Residue replacements in a minibinder against cytochrome c

The target was cytochrome c from Alphaproteobacteria.

Target sequence: MSDLMIATIQPRHVRLWIAAHSGNWAFSAYELGNLKGAFNRVSRAQPLVDGNSFADMNAAVTQQPFDALAQAIKQKDLSQFERSYADLTAACNSCHQALNRAVVVIKVPQTASVADQDFAPGAE

Starting binder sequence: SLPLNVDVEAMLEKYGFTPGEAAFMRELIRIARRARRRGDAMAAALQRILTSAFRYFVRKERRRRNQ

Predicted structure:
């Protein structure tokens, strides 16, 4: 479970933050899709947690933050993005706590970089 | 939105949550209440998440009852 989160979800979570804070809204939309895809891949690999559907637990806590993030990206609204991103991060942690994994704490980055990617917006 | 002061057990019974869904919802409610008591910066976010999760399972339960 935790290796799937680290390998598939957590990289998309931080890259989404970097993209929006770089003003690259096209890449932000792309990474939001990748993050949703990463959750879907984890759901297929581990469909049950404590006898409950992981897909249902995930959808229950992330659907609204994902919808709000999509809206913020469409409107190019960084303030809405930051609120919705904090909601998504809180959803990650609430599920970790509810599943007796409270030691795993995800935070909103204060600064972040990926050494081998240029996040600057391209020509549109 | 779902007030944090609701009678949790009455609410879960009224809407027919499965035992696993009820257990998950109880944990989300406990987490949101604790964050509010502590003045956690994420308390408002946790309230929104709780409300969204409640709505999700209520819709799912309605579909399940209709077979």
């Amino acid at each position: 479970m935790s290796d799937l989160m680290i390998a598939t979800i957590q990289p998309r979570h931080v890259r989404l933050w970097i993209a929006a804070h770089s003003g690259n809204w096209a890449f932000s939309a792309y990474e939001l899709g990748n993050l949703k895809g990463a959750f879907n891949r984890v759901s297929r690999a581990q469909p049950l947690v404590d006898g409950n559907s992981f897909a249902d637990m995930n959808a229950a806590v992330t659907q609204q933050p994902f919808d709000a993030l999509a809206q913020a990206i469409k409107q190019k609204d960084l303030s809405q993005f930051e609120r919705s991103y904090a909601d998504l991060t809180a959803a990650c942690n609430s599920c970790h706590q509810a599943l007796n994994r409270a030691v795993v704490v995800i935070k909103v980055p204060q600064t972040a970089s990926v050494a081998d990617q240029d996040f600057a917006p391209g020509a549109e | 939105s779902l007030p944090l002061n609701v009678d949790v057990e009455a609410m879960l019974e009224k809407y027919g949550f499965t035992p696993g869904e009820a257990a998950f919802m109880r944990e989300l409610i406990r987490i949101a209440r604790r964050a509010r008591r502590r003045g956690d910066a994420m308390a408002a976010a946790l309230q929104r998440i709780l409300t969204s999760a409640f709505r999700y399972f209520v819709r799912k339960e309605r579909r399940r009852r209709n077979q």

All complexes were computed models, and the binding outcomes drawn from them were predictions rather than measurements.

The first candidate carried the binder replacement E21M, which was predicted to make no real difference to affinity. Glutamate and methionine at this position in helix 2 both only grazed the target's Asn52, so removing the charge sacrificed no close interaction. The starting design remained the parent sequence.

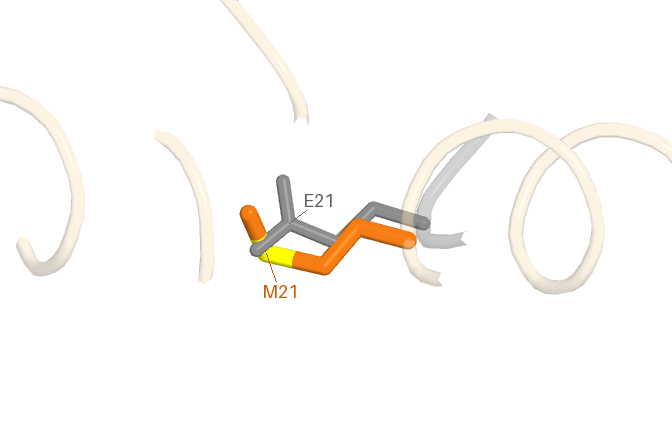
E21M, with the old side chain in gray and the new in orange; target residues, blue in close-ups, are too distant to be drawn here. These views use one predicted model apiece and draw its polar contacts as dashes; the text counts only contacts that most of the models share.

The next candidate combined E21N with L46Y and S52D in helix 3, and its predicted affinity increased. Leu46 had only brushed the target, whereas the larger Tyr46 rested against target Ala90 and Asn93. Asp52 settled against target Gln64, while Asn21 stayed at the margin. Binder Ile49 gained contact with target Asp87, although Leu28 and Ile31 in helix 2 lost some packing. Fuller coverage by helix 3 plausibly explained the gain, but no replacement was isolated. All three entered the parent sequence.

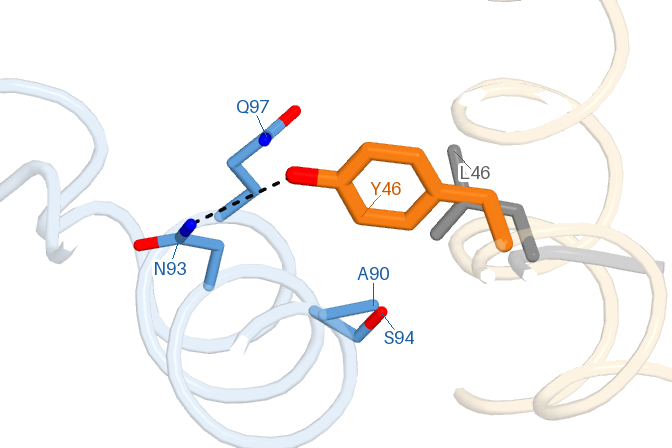
L46Y beside target Ala90, Asn93, Ser94 and Gln97.

For L50A in helix 3, the computed consequence for complex formation was negligible. Neither side chain touched the target steadily. Binder Leu28, Ile31 and Tyr46 picked up packing while Phe57 parted from target Asp56, with no net benefit, and Leu50 was retained.

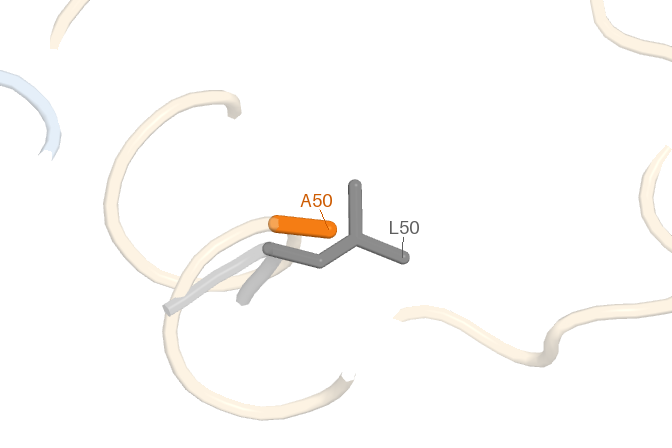
L50A, with no target residue near enough to be drawn.

Relative to the parent sequence, G20S, I49M and A53R together made the predicted interaction far weaker. In helix 3, Ile49 had nestled among target Val61, Asp87, Ala90 and Ala91, and Ala53 had lain close enough to target Ala60 for a hydrogen bond between their backbones. The candidate could not be placed reliably, so its contacts were unknown. Arginine may have been too large for so close an approach, though the other replacements could also have contributed.

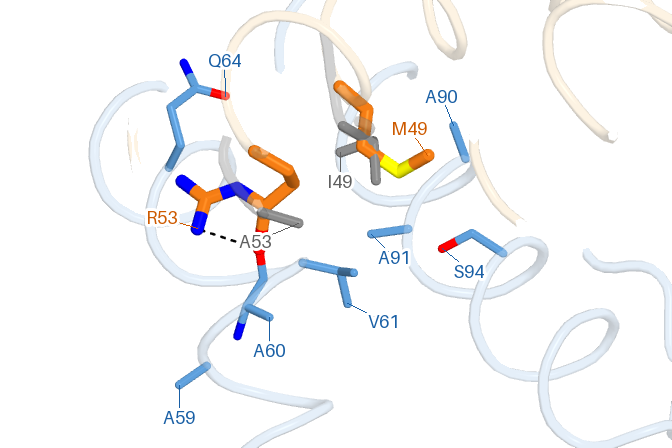
I49M and A53R with target Ala60, Val61, Gln64, Ala90 and Ala91.

When L12A and Y15H in helix 1 were applied with I29V in helix 2, predicted binding went up. None of these positions had a steady target contact before or after, and binder Tyr56 actually lost its hydrogen bond and packing with target Asp56. The contacts therefore did not explain the improvement. This candidate became the parent sequence.

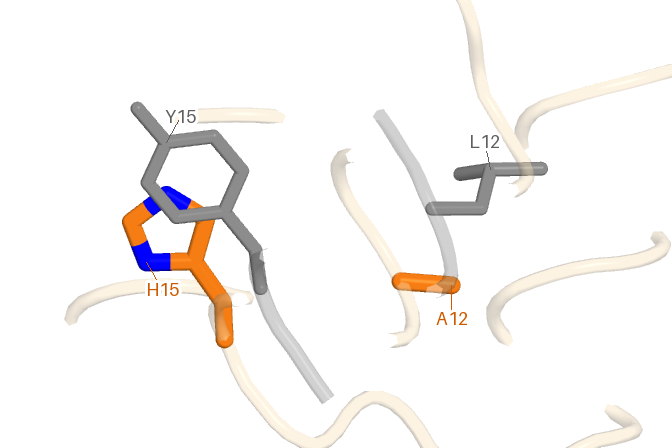
L12A and Y15H, with no target residue near enough to be drawn.

The binder bearing Y46H was predicted to hold the target less well than the parent sequence did. Histidine kept the contact with target Ala90 and formed a hydrogen bond to Ser94, but no longer reached Asn93, and binder Ile49 drew away from target Asp87. The new bond apparently did not compensate for the smaller, more polar ring.

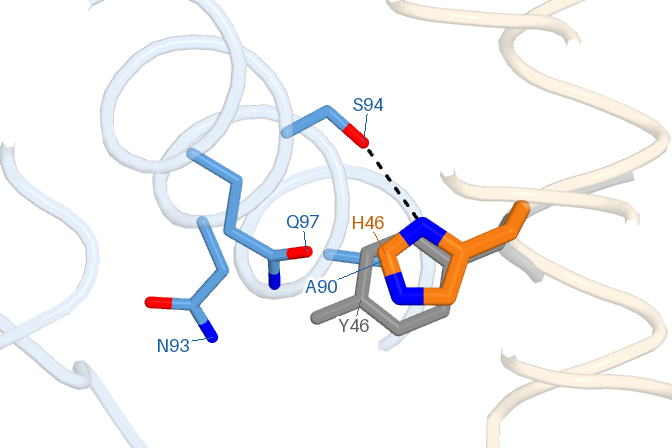
Y46H beside target Ala90, Asn93, Ser94 and Gln97.

L50A was then tried in the current parent sequence, and the prediction was a gain in affinity. Position 50 still lay off the interface, but binder Asn21 now formed hydrogen bonds to target Asn52 and Asp56, and Ile31 regained target Ala98. Some helix 3 packing against target Asn93 and Asp87 was lost. The smaller side chain may have let the helices settle differently, in a way that helped only once L12A, Y15H and I29V were present. Ala50 was carried forward.

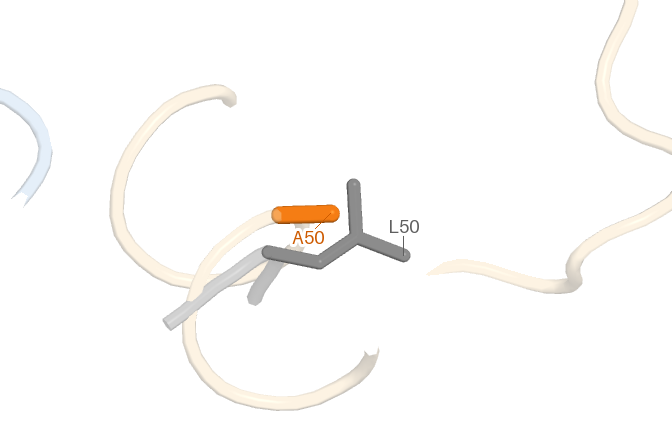
L50A, shown without target residues because none is close enough.

Following N21E, Y46A and D52S, modelled affinity decreased. Glu21 lacked the hydrogen bonds of Asn21, Ala46 fell short of target Ser94, where the tyrosine had rested, and Ser52 only skimmed target Gln64. Binder Phe24 and Phe57 also lost some packing, although Tyr56 recovered a hydrogen bond. With all three replaced sites loosened, the loss could not be assigned to one.

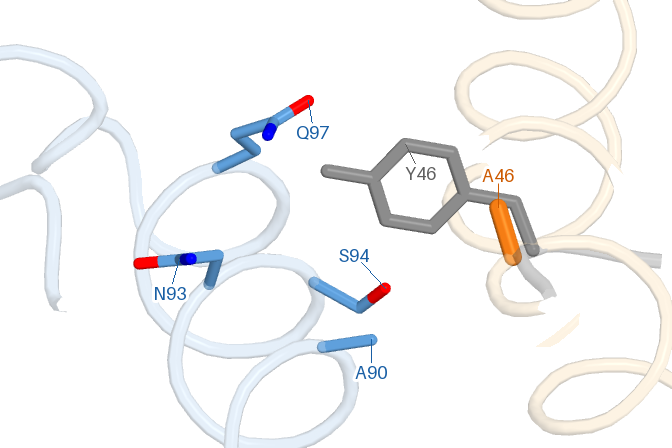
Y46A beside target Ala90, Asn93, Ser94 and Gln97.

For F24Y and L28Q in helix 2, combined with Y56L in helix 3, the predicted consequence was a large loss in complex formation. Phe24 and Leu28 had covered a mostly nonpolar patch formed by target Met57, Val61, Ser94, Cys95 and Ala98. Tyr24 bonded to the backbone of target Met57 but left Cys95, and Gln28 traded its packing for a hydrogen bond to target Ser94. Leu56 kept the tyrosine's partners, while binder Asn21 lost its hydrogen bonds. Burying polar groups means stripping them of water, a cost the new bonds may not have repaid.

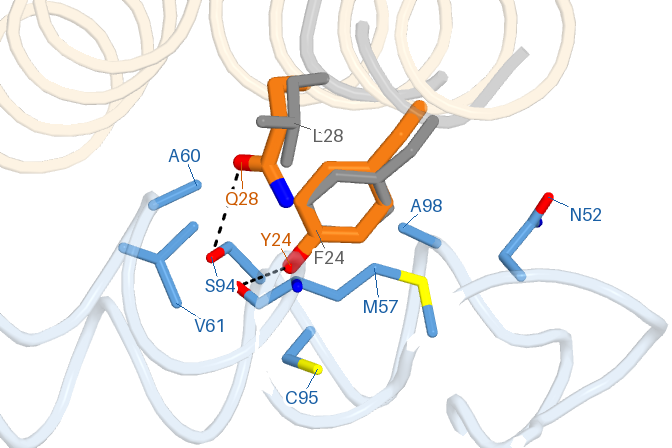
F24Y and L28Q with target Met57, Val61, Ser94, Cys95 and Ala98.

Compared with the parent sequence, N21R, E27Q and D52L made the computed interaction weaker. Locally the changes looked reasonable: Arg21 formed a salt bridge with target Asp56, Gln27 stayed on target Ala98, and Leu52 spread across target Gln64 and Pro65. However, the Asn21 hydrogen bonds were gone, the binder's Gly20 backbone released target Asn52, and Phe24 and Ile31 lost some packing. A poorer seating of helix 2 probably outweighed the contacts gained along helix 3.

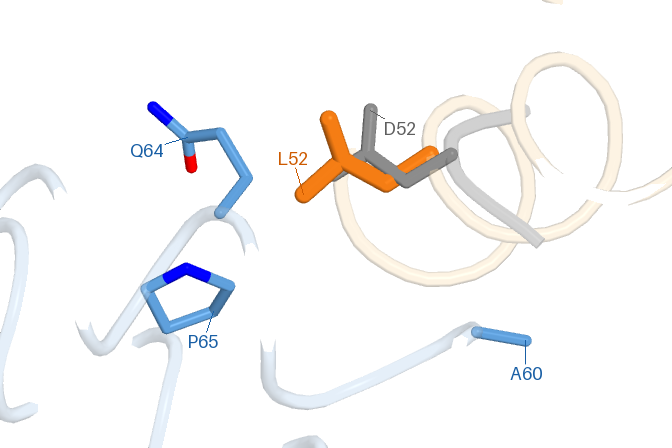
D52L beside target Ala60, Gln64 and Pro65.

With F24Y, I31V and M42Y applied, predicted binding stayed flat. Tyr24 again bonded to the backbone of target Met57, this time keeping Cys95 and exchanging Val61 for Leu99. The shorter Val31 lost target Ala98, while Tyr42 in helix 3 leaned on target Ala90. Gains and losses may have cancelled, and the parent sequence was kept. Tyrosine was thus tolerable at position 24 in this setting, which cast more suspicion on L28Q or Y56L in the earlier combination.

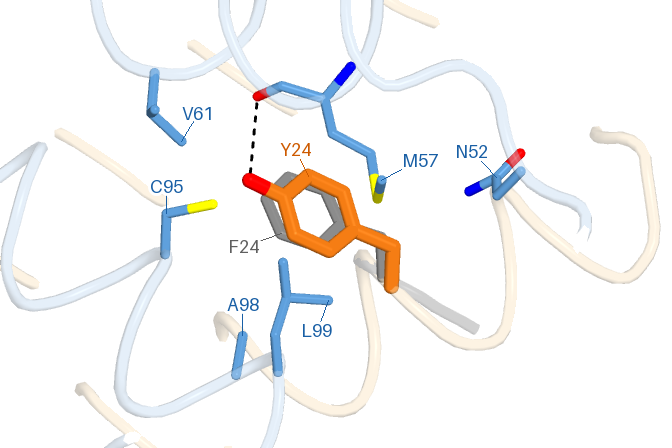
F24Y among target Met57, Val61, Cys95, Ala98 and Leu99.

The binder bearing N21E, M42S and Y56M was expected to adhere far less well than the parent sequence. Neither Glu21 nor Ser42 held a steady contact, although Met56 still covered target Ala59 and Ala60 and reached Gln63. Binder Arg59 lost its hydrogen bond to that glutamine, and Phe24 and Phe57 lost some packing. A carboxylate at position 21 could not donate a hydrogen bond to target Asp56 and might have been repelled by it, which offered a partial explanation.

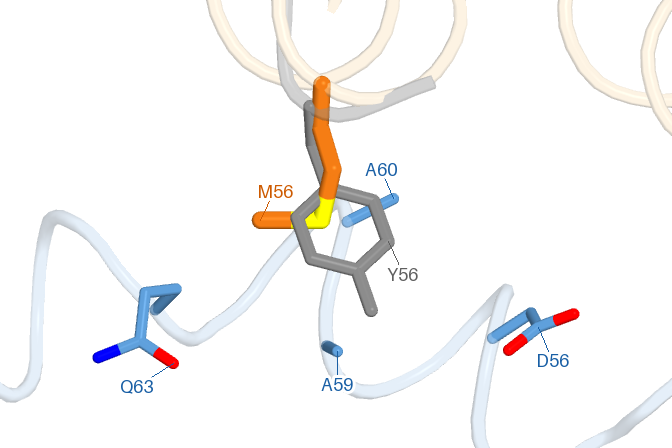
Y56M beside target Asp56, Ala59, Ala60 and Gln63.

For A53F, R59T and K60H, all in helix 3, the prediction was a large loss in affinity. No dependable binding arrangement emerged. The replacements put a bulky ring where Ala53 had met target Ala60, removed the arginine that had bonded to target Gln63, and exchanged the lysine paired with target Asp56 for a mostly neutral histidine. Any of these could have mattered.

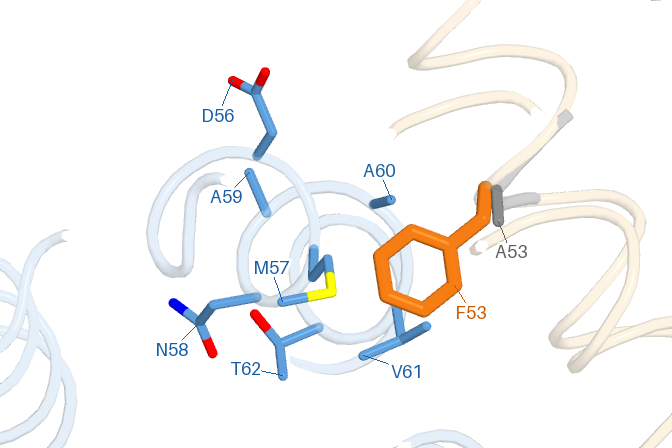
A53F laid onto the earlier design's pose, with target residues Asp56 through Thr62.

Computed affinity after G20N, N21R and A53W fell far below that of the parent sequence. Again the binder's position on the target was uncertain. Gly20 and Asn21 had supplied hydrogen bonds to target Asn52, and tryptophan was presumably hard to fit into the space that alanine had occupied, so both contacting helices may have been disturbed.

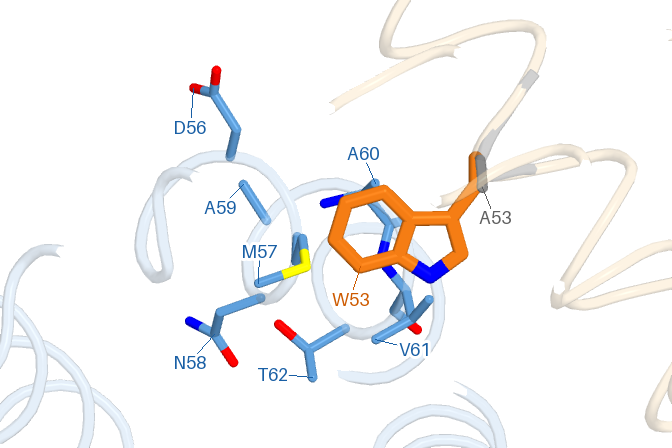
A53W laid onto the earlier design's pose, with target residues Asp56 through Thr62.

The modelled effect of R59P on complex formation was a loss. Proline offered no substitute for the arginine's hydrogen bond to target Gln63, and the hydrogen bonds of binder Gly20 and Asn21 also disappeared. Because proline lacks a backbone amide hydrogen, it may have distorted helix 3 and shifted the binder more widely.

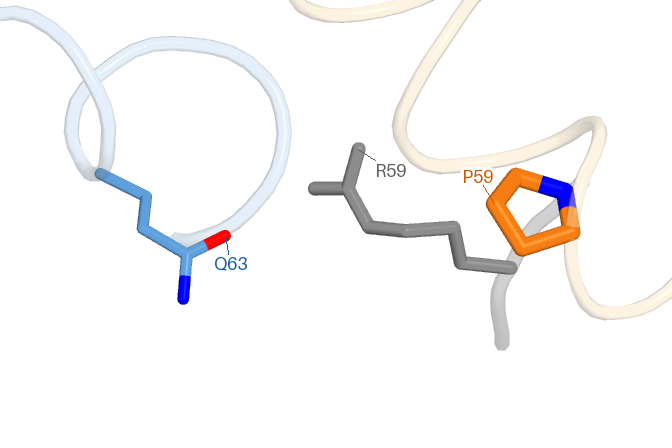
R59P beside target Gln63.

Against the parent sequence, A53L, Y56S and E61W made the predicted interaction far weaker. The model gave no trustworthy placement from which to read contacts. Glu61 had not engaged the target steadily, but Ala53 and Tyr56 had together covered target Ala59 and Ala60. Crowding at position 53 and loss of the ring at position 56 were the likelier causes.

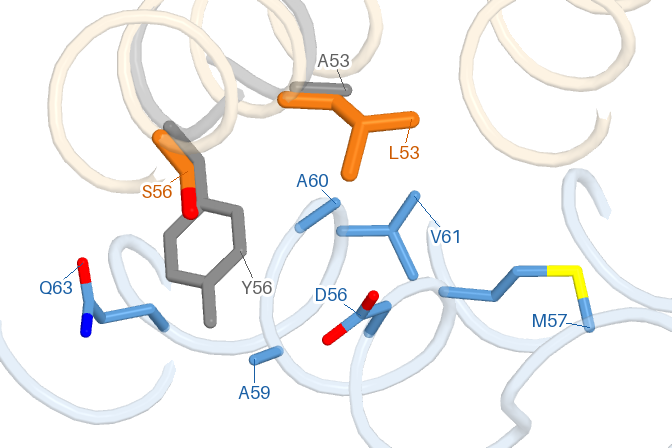
Y56S and A53L laid onto the earlier design's pose, with target Asp56, Ala59, Ala60 and Gln63.

When I31W, D52A and K60Y were introduced, expected binding went down sharply. Trp31 kept target Gln97 but left Ser94 and Ala98 for Ala102, and Tyr60 lost the lysine's packing and salt bridge with target Asp56. Ala52 still touched target Gln64. Hydrogen bonds were gained at binder Glu27 and Tyr46 but lost at Gly20 and Asn21. The missing charge pair and the bulk at position 31 were both plausible causes.

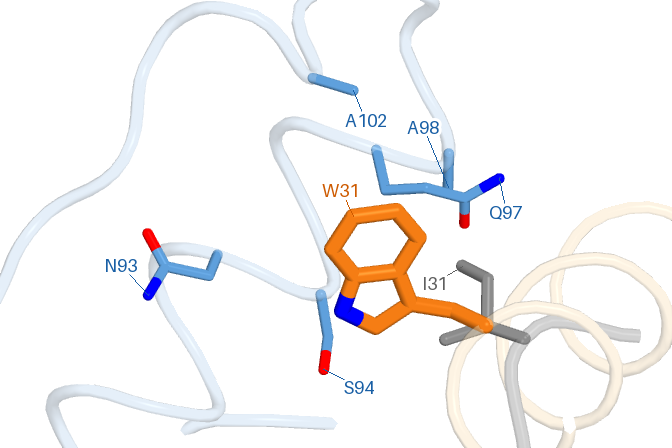
I31W with target Asn93, Ser94, Gln97, Ala98 and Ala102.

The candidate bearing F24V, L28Y and F57L was predicted to grip the target far more weakly than the parent sequence. Val24 retained only target Met57. Tyr28 took over much of the vacated patch, but Leu57 lost the phenylalanine's hold on target Asp56 and Ala60, and the hydrogen bonds of binder Gly20 and Asn21 vanished. A ring at position 28 seemingly could not stand in for the two phenylalanines.

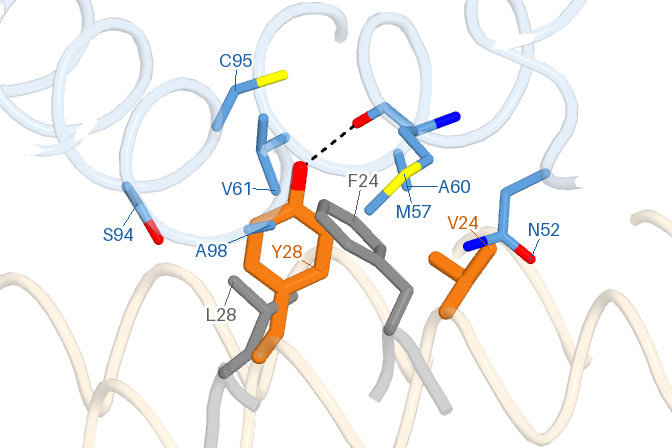
L28Y and F24V with target Met57, Val61, Ser94, Cys95 and Ala98.

For D52R, the prediction was no real difference in affinity. Arginine kept the packing against target Gln64, added a hydrogen bond to it and formed a salt bridge with target Asp87, while binder Arg59 lost its bond to target Gln63. The new polar contacts may only have offset that loss and the cost of ordering a flexible side chain. Asp52 was retained.

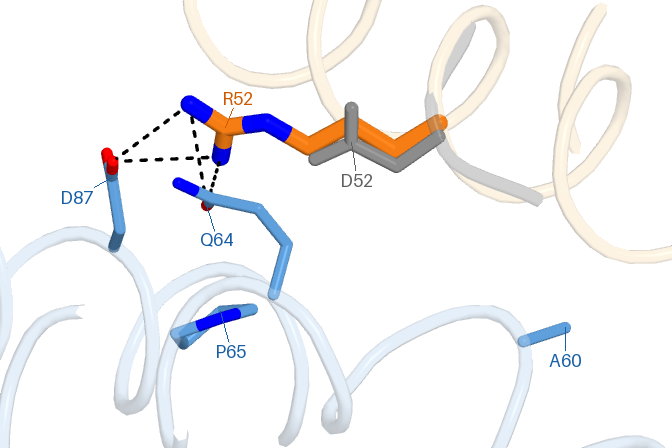
D52R beside target Ala60, Gln64, Pro65 and Asp87.

The best design overall carried L12A, Y15H, E21N, I29V, L46Y, L50A and S52D. It had a confidently modelled interface and was predicted to bind far better than the starting binder.

Final binder sequence: SLPLNVDVEAMAEKHGFTPGNAAFMRELVRIARRARRRGDAMAAAYQRIATDAFRYFVRKERRRRNQ

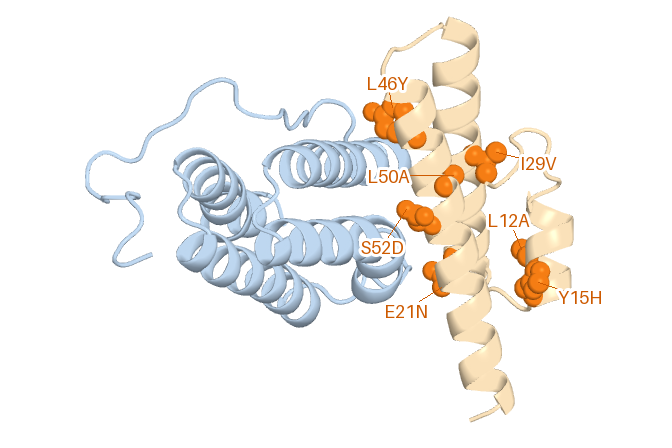
The final complex, with the target in pale blue, the binder in pale orange and the side chains that differ from the start as orange spheres.

The predictions favored a nonpolar center, with binder Phe24, Leu28, Ile31 and Ile49 covering the target surface around Met57, Val61, Ala90, Ala91, Ser94, Cys95 and Ala98. They favored a small alanine at binder position 53 against target Ala60, with the aromatic Tyr56 and Phe57 alongside, and tyrosine over histidine at position 46. At the rim, the preferred binder used the Gly20 backbone and the neutral amide of Asn21 to bond to target Asn52, Asn21 and the positive Lys60 to engage target Asp56, and Arg59 to reach target Gln63. Binder position 52 accepted either charge. Replacements away from the interface also helped, although the benefit of Ala50 depended on the surrounding sequence.

The predictions disfavored proline at binder position 59 and every candidate that enlarged Ala53, though that enlargement was never tried alone. Also disfavored, again only in combinations, were a small side chain at position 24, glutamine or tyrosine at 28, tryptophan at 31, a charged residue in place of Asn21 and the removal of Lys60. An added hydrogen bond or salt bridge was not by itself enough to improve predicted binding, particularly where existing packing was given up.